# Designing an antibody against a DUF5678 domain

The target is a DUF5678 domain-containing protein from a Chloroflexota bacterium: MQTIVVEPKVFEDLQREAQSQARNVNELVNETLANYLKARRHERIQDEIRAYIALHAKLKEKYLGEWVAIYEHQLVDHDPETINLYRRVRAKYGNAPVLIRQVEPEPDSIIWVRTPSTGKIVLIA

The starting antibody Fv, numbered sequentially along each chain, is: VH: QVQLQQSGTELMRPGASVKISCKAFGYTSTDYYINWMKQRPGQGLDWIGYIRLSSGSTTNNRKFKGKATLTVDRSSSTAYMELSSLTSEDSAVYYCARGYEYDLYSDYWGQGTLVTVSA VL: DIVLTQSPTYLAVSLGQRATISCRASESVDYNGDIYMHWYQQKPGQPPKLLIYRASELASGIPARFSGSGSRTDFTLTINPVETDDVATYYCQQNVPFHGTFGSGTKLEIK

The predicted pose of the binder on its target:
Amino acid sequence: MQTIVVEPKVFEDLQREAQSQARNVNELVNETLANYLKARRHERIQDEIRAYIALHAKLKEKYLGEWVAIYEHQLVDHDPETINLYRRVRAKYGNAPVLIRQVEPEPDSIIWVRTPSTGKIVLIA
Amino acid sequence: QVQLQQSGTELMRPGASVKISCKAFGYTSTDYYINWMKQRPGQGLDWIGYIRLSSGSTTNNRKFKGKATLTVDRSSSTAYMELSSLTSEDSAVYYCARGYEYDLYSDYWGQGTLVTVSA
Amino acid sequence: DIVLTQSPTYLAVSLGQRATISCRASESVDYNGDIYMHWYQQKPGQPPKLLIYRASELASGIPARFSGSGSRTDFTLTINPVETDDVATYYCQQNVPFHGTFGSGTKLEIK
């Protein structure tokens, strides 16, 4: 178990919010932090998508139809078969937000998908 | 409403080829994929591959490399799967289903196409 | 390929009781903050129907008595309470990333 220090005013506000939702404050805090971290991970993937778009012309020259891994805005690996690429990426980068995608003939537009379960694509201005 | 309509039952001889169609009806984004699945009688589902409608790009299960070829006609919103060098092992119901780019779960399925291969 | 092992293969449950179906993946299906595990129901002579996507999200039009849970390699589909309409075969599916495999299926029957 790990602990963090929360300012008294913030903690009081968290308790008030949990009470208004009829929830345990620990549950509220843990869910909120998990959602924050998930959102941060999705934002980092969006940045890697932007990097893919910027790299597209060069990626297309060498790897059209292959799968590429983009991390920290750079091509870090590629493979004709996605499962082979996925396994290497997981072995080397663990849970880091690595973009894996197929190199298409055209670059994609910048895409942010807030609710992928609906299939909607939301462009971020 | 999105609907996927597949071509009808195919009765085939060993060594032949067959081409199955899957036509999308209703509003469909170009970001969708068509997954193809094989189901032998009384058995589970095997994923064959998918094709992205917008680009024609494919990813195939290695088990079906050289057996199944996926194509798309974007003007008619129709995906195709061609099975080559048919054997009795290819006798099955074949399904197409719509997938999303990020999750590729299949929310709308075609009715299935029965392919029977017999001498 | 990521192998999905479903248990049990056959499940008999009394009406009104809870049914629990397990799916175990040979490798983690959690990737980039998302879970790539999905559940389908298939009745004889029909195509599969999506029940649960991303481990726990209820698909449109599916009754709330269906639920899913799990992460990484261990996943569960729960039906509570079981009704006669639930007699079917249930499949789990993963697709991390862009390479799908299905479980072998669990056939649910009413005692």

All structures and effects on binding here are computational predictions, not measurements.

## The heavy-chain loops and light-chain CDR-L1

How would you classify heavy-chain tyrosine 100 to histidine plus aspartate 103 to methionine, where neither original residue holds a steady target contact? The prediction is neutral. Neither replacement finds a lasting partner, and the starting design remains the current lead.

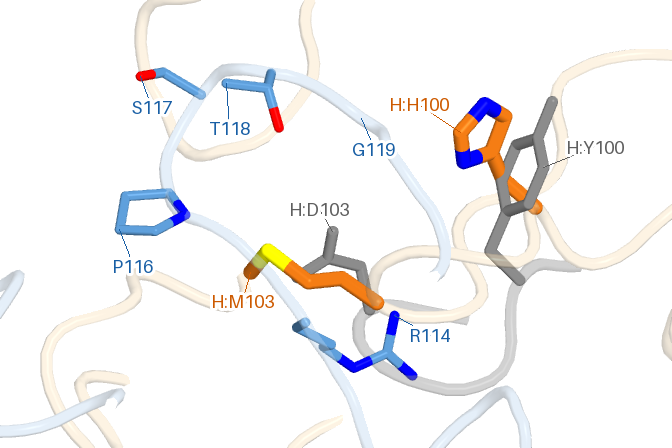
Heavy-chain tyrosine 100 to histidine and aspartate 103 to methionine near target Arg114 and Thr118, with old side chains gray, new ones orange and target residues blue. In every panel, a dashed line is a polar contact in that particular model; the text goes by what most predictions agree on, which may be fewer bonds.

Suppose we change heavy-chain aspartate 31 to tyrosine and threonine 58 to leucine, plus light-chain asparagine 32 to isoleucine. Asp31 has no stable contact, Thr58's backbone bonds to target Gln102, and Asn32 rests on target Ile45 while hydrogen-bonding to Val98's backbone. What happens? Predicted binding weakens, and the mutant cannot be placed reliably. Isoleucine's inability to make asparagine's hydrogen bond may contribute.

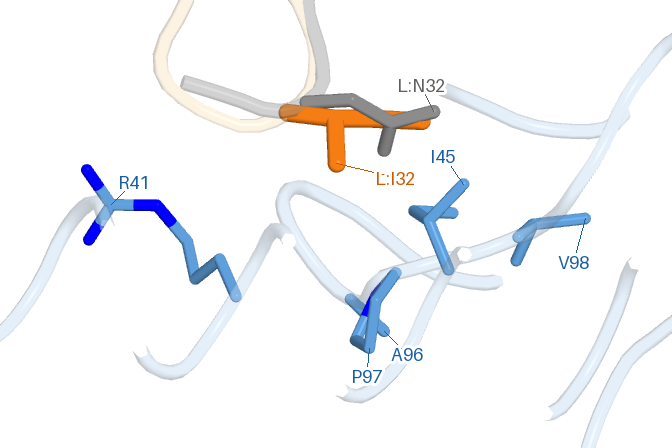
Light-chain asparagine 32 to isoleucine beside target Arg41, Ile45 and Val98.

Is a mutant with heavy-chain serine 55 to leucine, plus light-chain aspartate 34 to tyrosine and valine 96 to aspartate, stronger or weaker? Ser55 hydrogen-bonds to target Glu104, Asp34 pairs with target Lys38 and His42, and Val96 lies against target Tyr86. It is predicted to be much weaker, with no trustworthy pose. Disturbing polar bonds while putting charge against an aromatic ring could explain this.

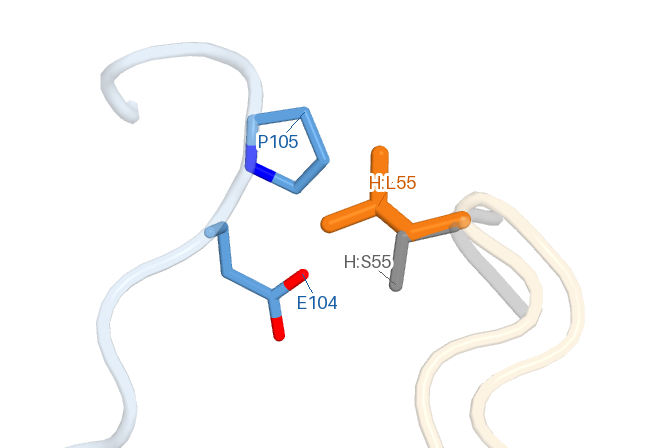
Heavy-chain serine 55 to leucine near target Glu104 and Pro105, with the mutant overlaid on the earlier pose.

## Around target Trp67, Tyr86 and Glu104

What should we expect from light-chain valine 96 to phenylalanine and phenylalanine 98 to tyrosine, at positions touching target Tyr86 and Trp67 respectively? Binding is expected to diminish. Both keep their partners, but the antibody shifts, separating heavy-chain Thr59 from target Trp67 and light-chain Pro97 from target Ile100. The extra bulk may fit poorly.

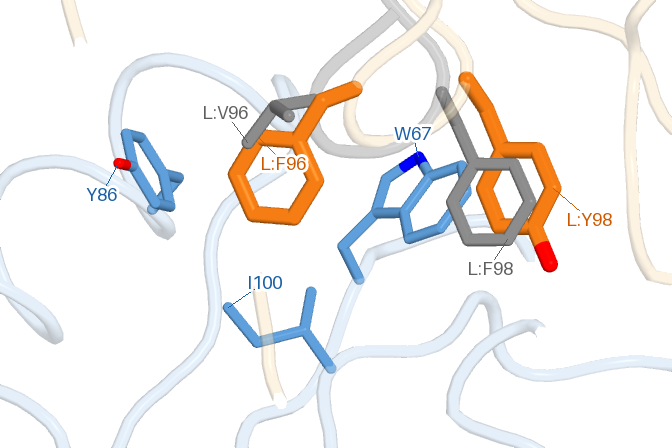
Light-chain valine 96 to phenylalanine and phenylalanine 98 to tyrosine with target Trp67, Tyr86 and Ile100.

Next come heavy-chain arginine 52 to tyrosine and tyrosine 105 to proline, with light-chain valine 96 to isoleucine. Arg52 forms a salt bridge with target Glu104 near Arg101, Tyr105 has no steady partner, and Val96 touches target Tyr86. Is this enhancing, neutral or detrimental? It is computed to be detrimental. The antibody docks differently, with Tyr52 against target Lys38 and His42, and neither Pro105 nor Ile96 engaged. The lost salt bridge may have anchored the original orientation.

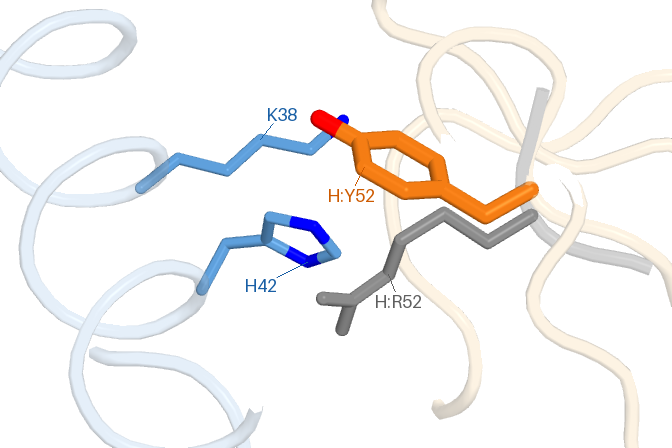
Heavy-chain arginine 52 to tyrosine beside target Lys38 and His42, with the old binder overlaid on the new pose.

What if we introduce heavy-chain serine 55 to lysine and aspartate 103 to lysine, when only Ser55 has a firm contact, its bond to target Glu104? Predicted binding changes little. Lys55 grazes target Glu104, Glu106 and Pro107, Lys103 stays free, and a shift takes heavy-chain Tyr50 off target Trp67. Loose charge attraction may offset the missing hydrogen bond.

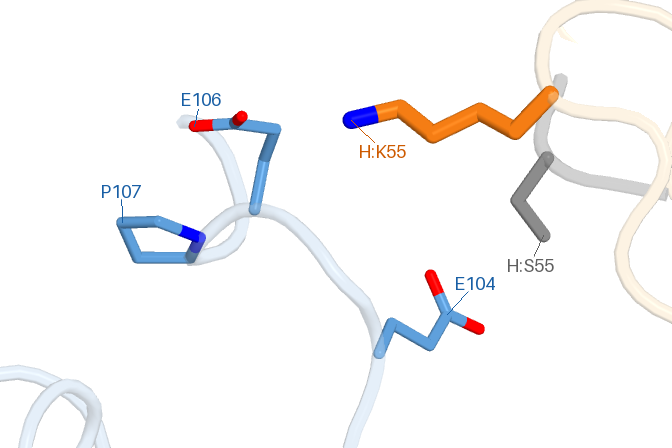
Heavy-chain serine 55 to lysine near target Glu104, Glu106 and Pro107.

Does heavy-chain tyrosine 102 to glutamate, with light-chain tyrosine 31 to tryptophan and phenylalanine 98 to histidine, make a stronger binder or a weaker one? Tyr102 is unengaged, and Phe98 touches target Trp67. Tyr31 lies against target Tyr86, Arg90 and Ile100 and bonds to Val98's backbone. The prediction is a stronger binder, and all three substitutions enter the current lead.

Trp31 trades the hydrogen bond for packing against target Val98 and keeps its other neighbors. His98 stays on target Trp67, and Glu102 remains free. The broader ring plausibly covers this largely hydrophobic patch better, though its contribution is not isolated.

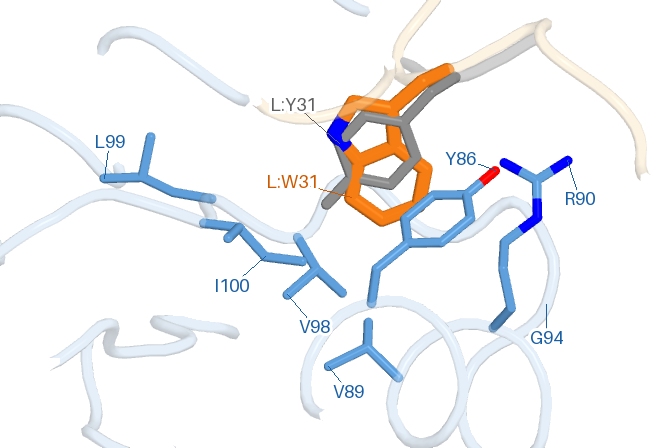
Light-chain tyrosine 31 to tryptophan among target Tyr86, Arg90, Val98 and Ile100.

## The light chain and the target's helices

In brief, what do light-chain aspartate 34 to glutamate and proline 97 to serine do? Asp34 pairs with target Lys38 and His42, while Pro97 touches target Tyr86 and Ile100 and bonds through its backbone to Thr82. Essentially no effect is expected, so the current lead stands. Glu34 keeps only His42, and Ser97 loses Ile100. Serine may be tolerated because the backbone bond and Tyr86 contact survive.

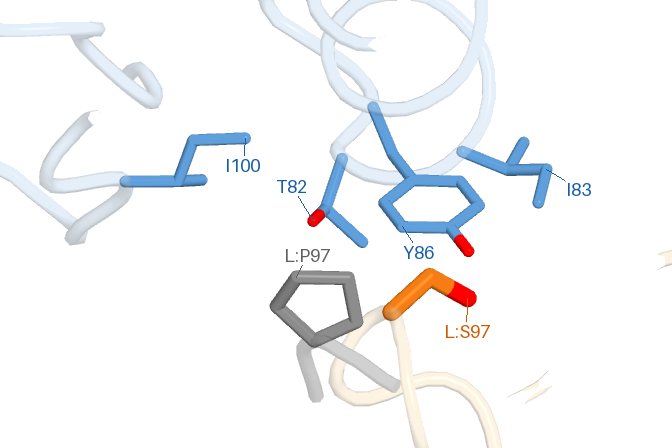
Light-chain proline 97 to serine with target Thr82, Tyr86 and Ile100.

How would you classify light-chain glycine 33 to leucine together with aspartate 34 to glutamate? Gly33 only brushes target Lys38, Arg41 and His42, and Asp34 still bonds to Lys38 and His42. The pair is predicted to enhance binding and joins the current lead.

Leu33 settles against target Leu37, Lys38 and Arg41, while Glu34 merely skims Lys38. Leucine is the likelier contributor, since Glu34 also appears in the preceding neutral mutant. Lysine and arginine have long hydrocarbon stems that can support a nonpolar neighbor.

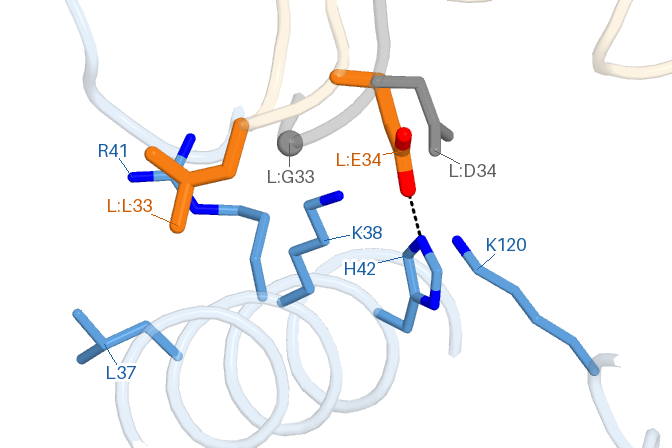
Light-chain glycine 33 to leucine and aspartate 34 to glutamate beside target Leu37, Lys38, Arg41 and His42.

Suppose we add heavy-chain serine 57 to asparagine and light-chain asparagine 32 to phenylalanine. Ser57 bonds to target Glu104, while Asn32 now bonds to target Arg41 as well as Val98's backbone, and rests on Ile45. How does binding respond? It is predicted to weaken sharply. Asn57 keeps its bond, but Phe32 lies against target Arg41, Asn95 and Pro97 in a shifted pose. As with isoleucine earlier, losing asparagine's polar side chain is a plausible cause.

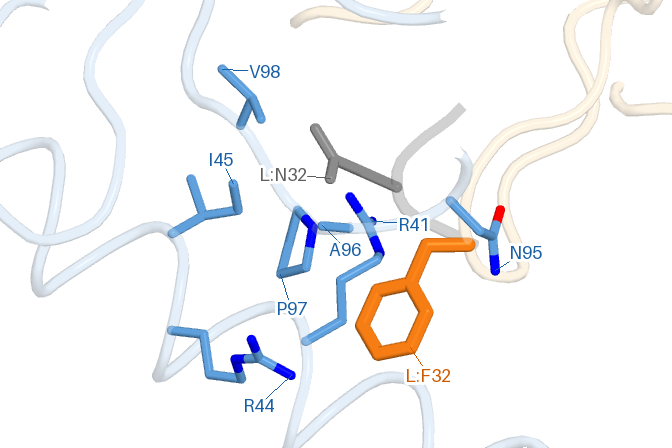
Light-chain asparagine 32 to phenylalanine near target Arg41, Asn95, Pro97 and Val98.

## CDR-H3 and the surrounding contacts

Is the antibody stronger or weaker with heavy-chain glutamate 101 to tyrosine and light-chain glycine 100 to alanine, at two positions lacking steady contacts? It is modelled as stronger, and this mutant becomes the current lead. Tyr101 reaches target Trp112, while Ala100 stays unengaged. The new aromatic pairing probably helps, although alanine could act indirectly by stiffening its loop.

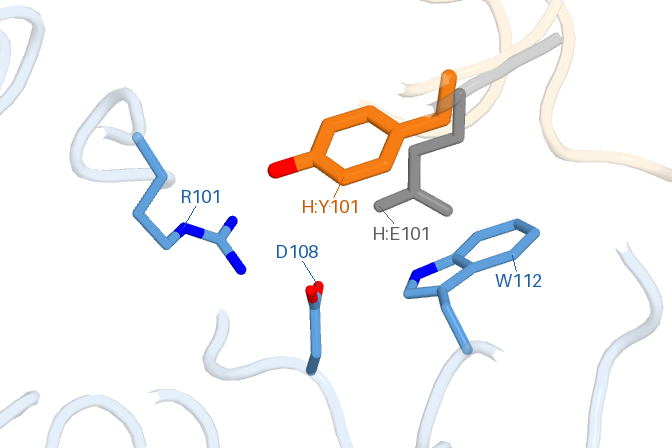
Heavy-chain glutamate 101 to tyrosine with target Arg101, Asp108 and Trp112.

What is the expected effect of heavy-chain tyrosine 50 to glutamine and threonine 59 to phenylalanine, plus light-chain tyrosine 53 to histidine? Thr59 rests on target Trp67, Tyr50 grazes target Trp67 and Gln102, and Tyr53 skims target Thr118. Binding is expected to fall steeply. Phe59 touches target Trp67 and Thr82, but the other two disengage, and heavy-chain Ser55 loses target Glu104 as the pose moves. The larger ring may crowd Trp67.

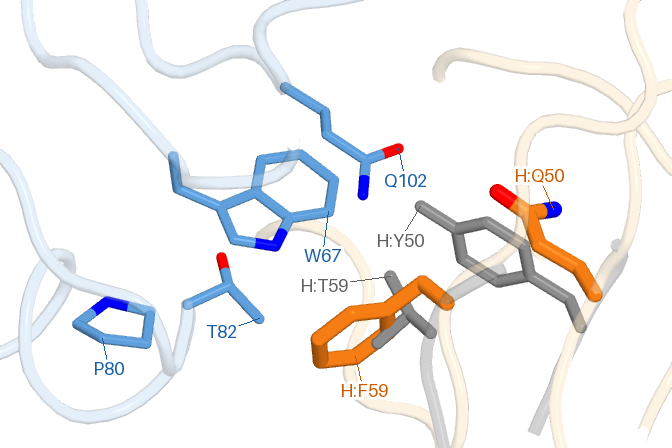
Heavy-chain threonine 59 to phenylalanine and tyrosine 50 to glutamine around target Trp67, Thr82 and Gln102.

Are heavy-chain tyrosine 101 to alanine and light-chain glutamate 27 to proline enhancing, neutral or detrimental? Tyr101 lies on target Trp112, and Glu27 forms a salt bridge with target Arg87. The prediction is strongly detrimental. Ala101 loses its partner, Pro27 touches Arg87 without pairing charges, and the antibody shifts. Either loss could matter, as could proline's constraint on the loop.

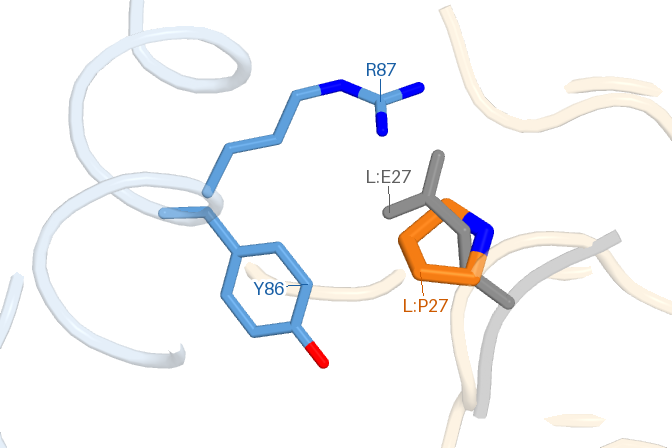
Light-chain glutamate 27 to proline beside target Tyr86 and Arg87.

What would happen with heavy-chain tyrosine 100 to glutamate and light-chain alanine 59 to glutamine, where neither position has a lasting contact? Predicted binding hardly moves, and the current lead stays. Both replacements remain free. Light-chain Glu34 and Tyr36 pick up target Arg114, with no evident benefit.

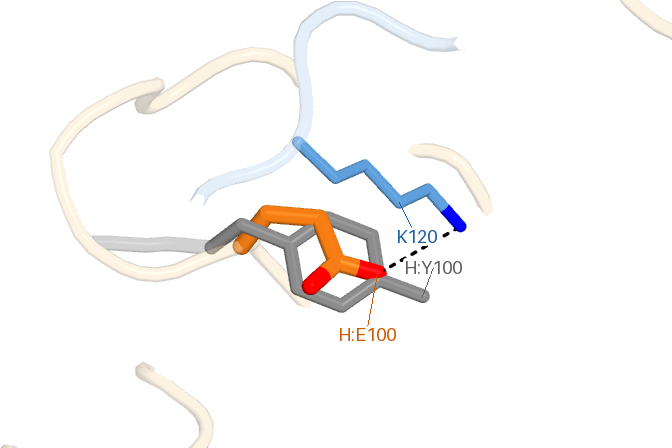
Heavy-chain tyrosine 100 to glutamate near target Lys120.

Do heavy-chain tyrosine 50 to aspartate and serine 57 to aspartate, with light-chain leucine 33 to phenylalanine, give a stronger binder or a weaker one? Tyr50 brushes target Trp67 and Gln102, Ser57 bonds to target Glu104, and Leu33 covers target Leu37, Lys38 and Arg41. The prediction is far weaker. In the shifted pose, Asp50 is unengaged, Phe33 retains only Arg41, and Asp57 presses against Glu104. Repulsion between those acids and poorer packing on the helix are likely contributors.

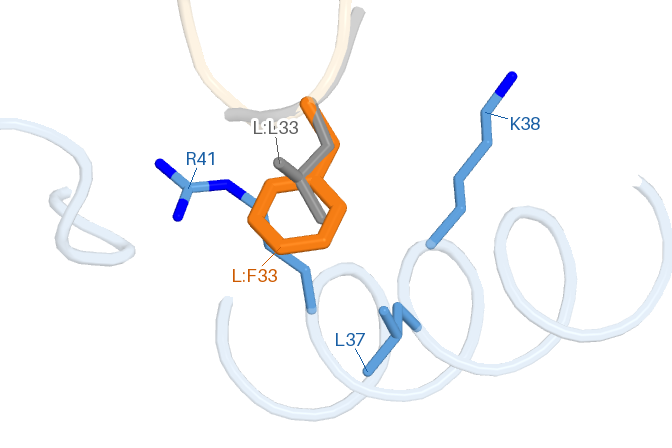
Light-chain leucine 33 to phenylalanine beside target Leu37, Lys38 and Arg41.

## What this target wants

The best design carries heavy-chain Tyr101 and Glu102 with light-chain Trp31, Leu33, Glu34, His98 and Ala100. It is predicted to bind far better than the start, through a confidently modelled interface.

Its sequence is: VH: QVQLQQSGTELMRPGASVKISCKAFGYTSTDYYINWMKQRPGQGLDWIGYIRLSSGSTTNNRKFKGKATLTVDRSSSTAYMELSSLTSEDSAVYYCARGYYEDLYSDYWGQGTLVTVSA VL: DIVLTQSPTYLAVSLGQRATISCRASESVDWNLEIYMHWYQQKPGQPPKLLIYRASELASGIPARFSGSGSRTDFTLTINPVETDDVATYYCQQNVPHHATFGSGTKLEIK

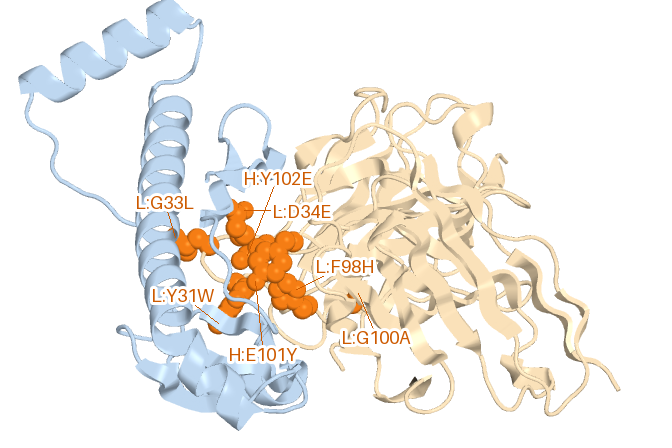
The final complex, with the target pale blue, the binder pale orange and side chains that differ from the start as orange spheres.

Substitutions come in groups, so individual roles remain inferences. On the light chain, the predictions favor a broad aromatic at 31 against target Tyr86, Arg90, Val98 and Ile100, asparagine at 32 for hydrogen bonds, and leucine at 33 along target Leu37, Lys38 and Arg41. They also favor an acid at 27 facing target Arg87 and compact valine at 96 against Tyr86.

On the heavy chain, they favor an aromatic at 101 against target Trp112, arginine at 52 pairing with target Glu104 and Asp108, and small hydrogen-bond donors at 55 and 57. Positions 100 and 103 appear tolerant.

The predictions argue against an acid beside target Glu104, a hydrophobic residue at light-chain 32, and added bulk at heavy-chain 59 or light-chain 96.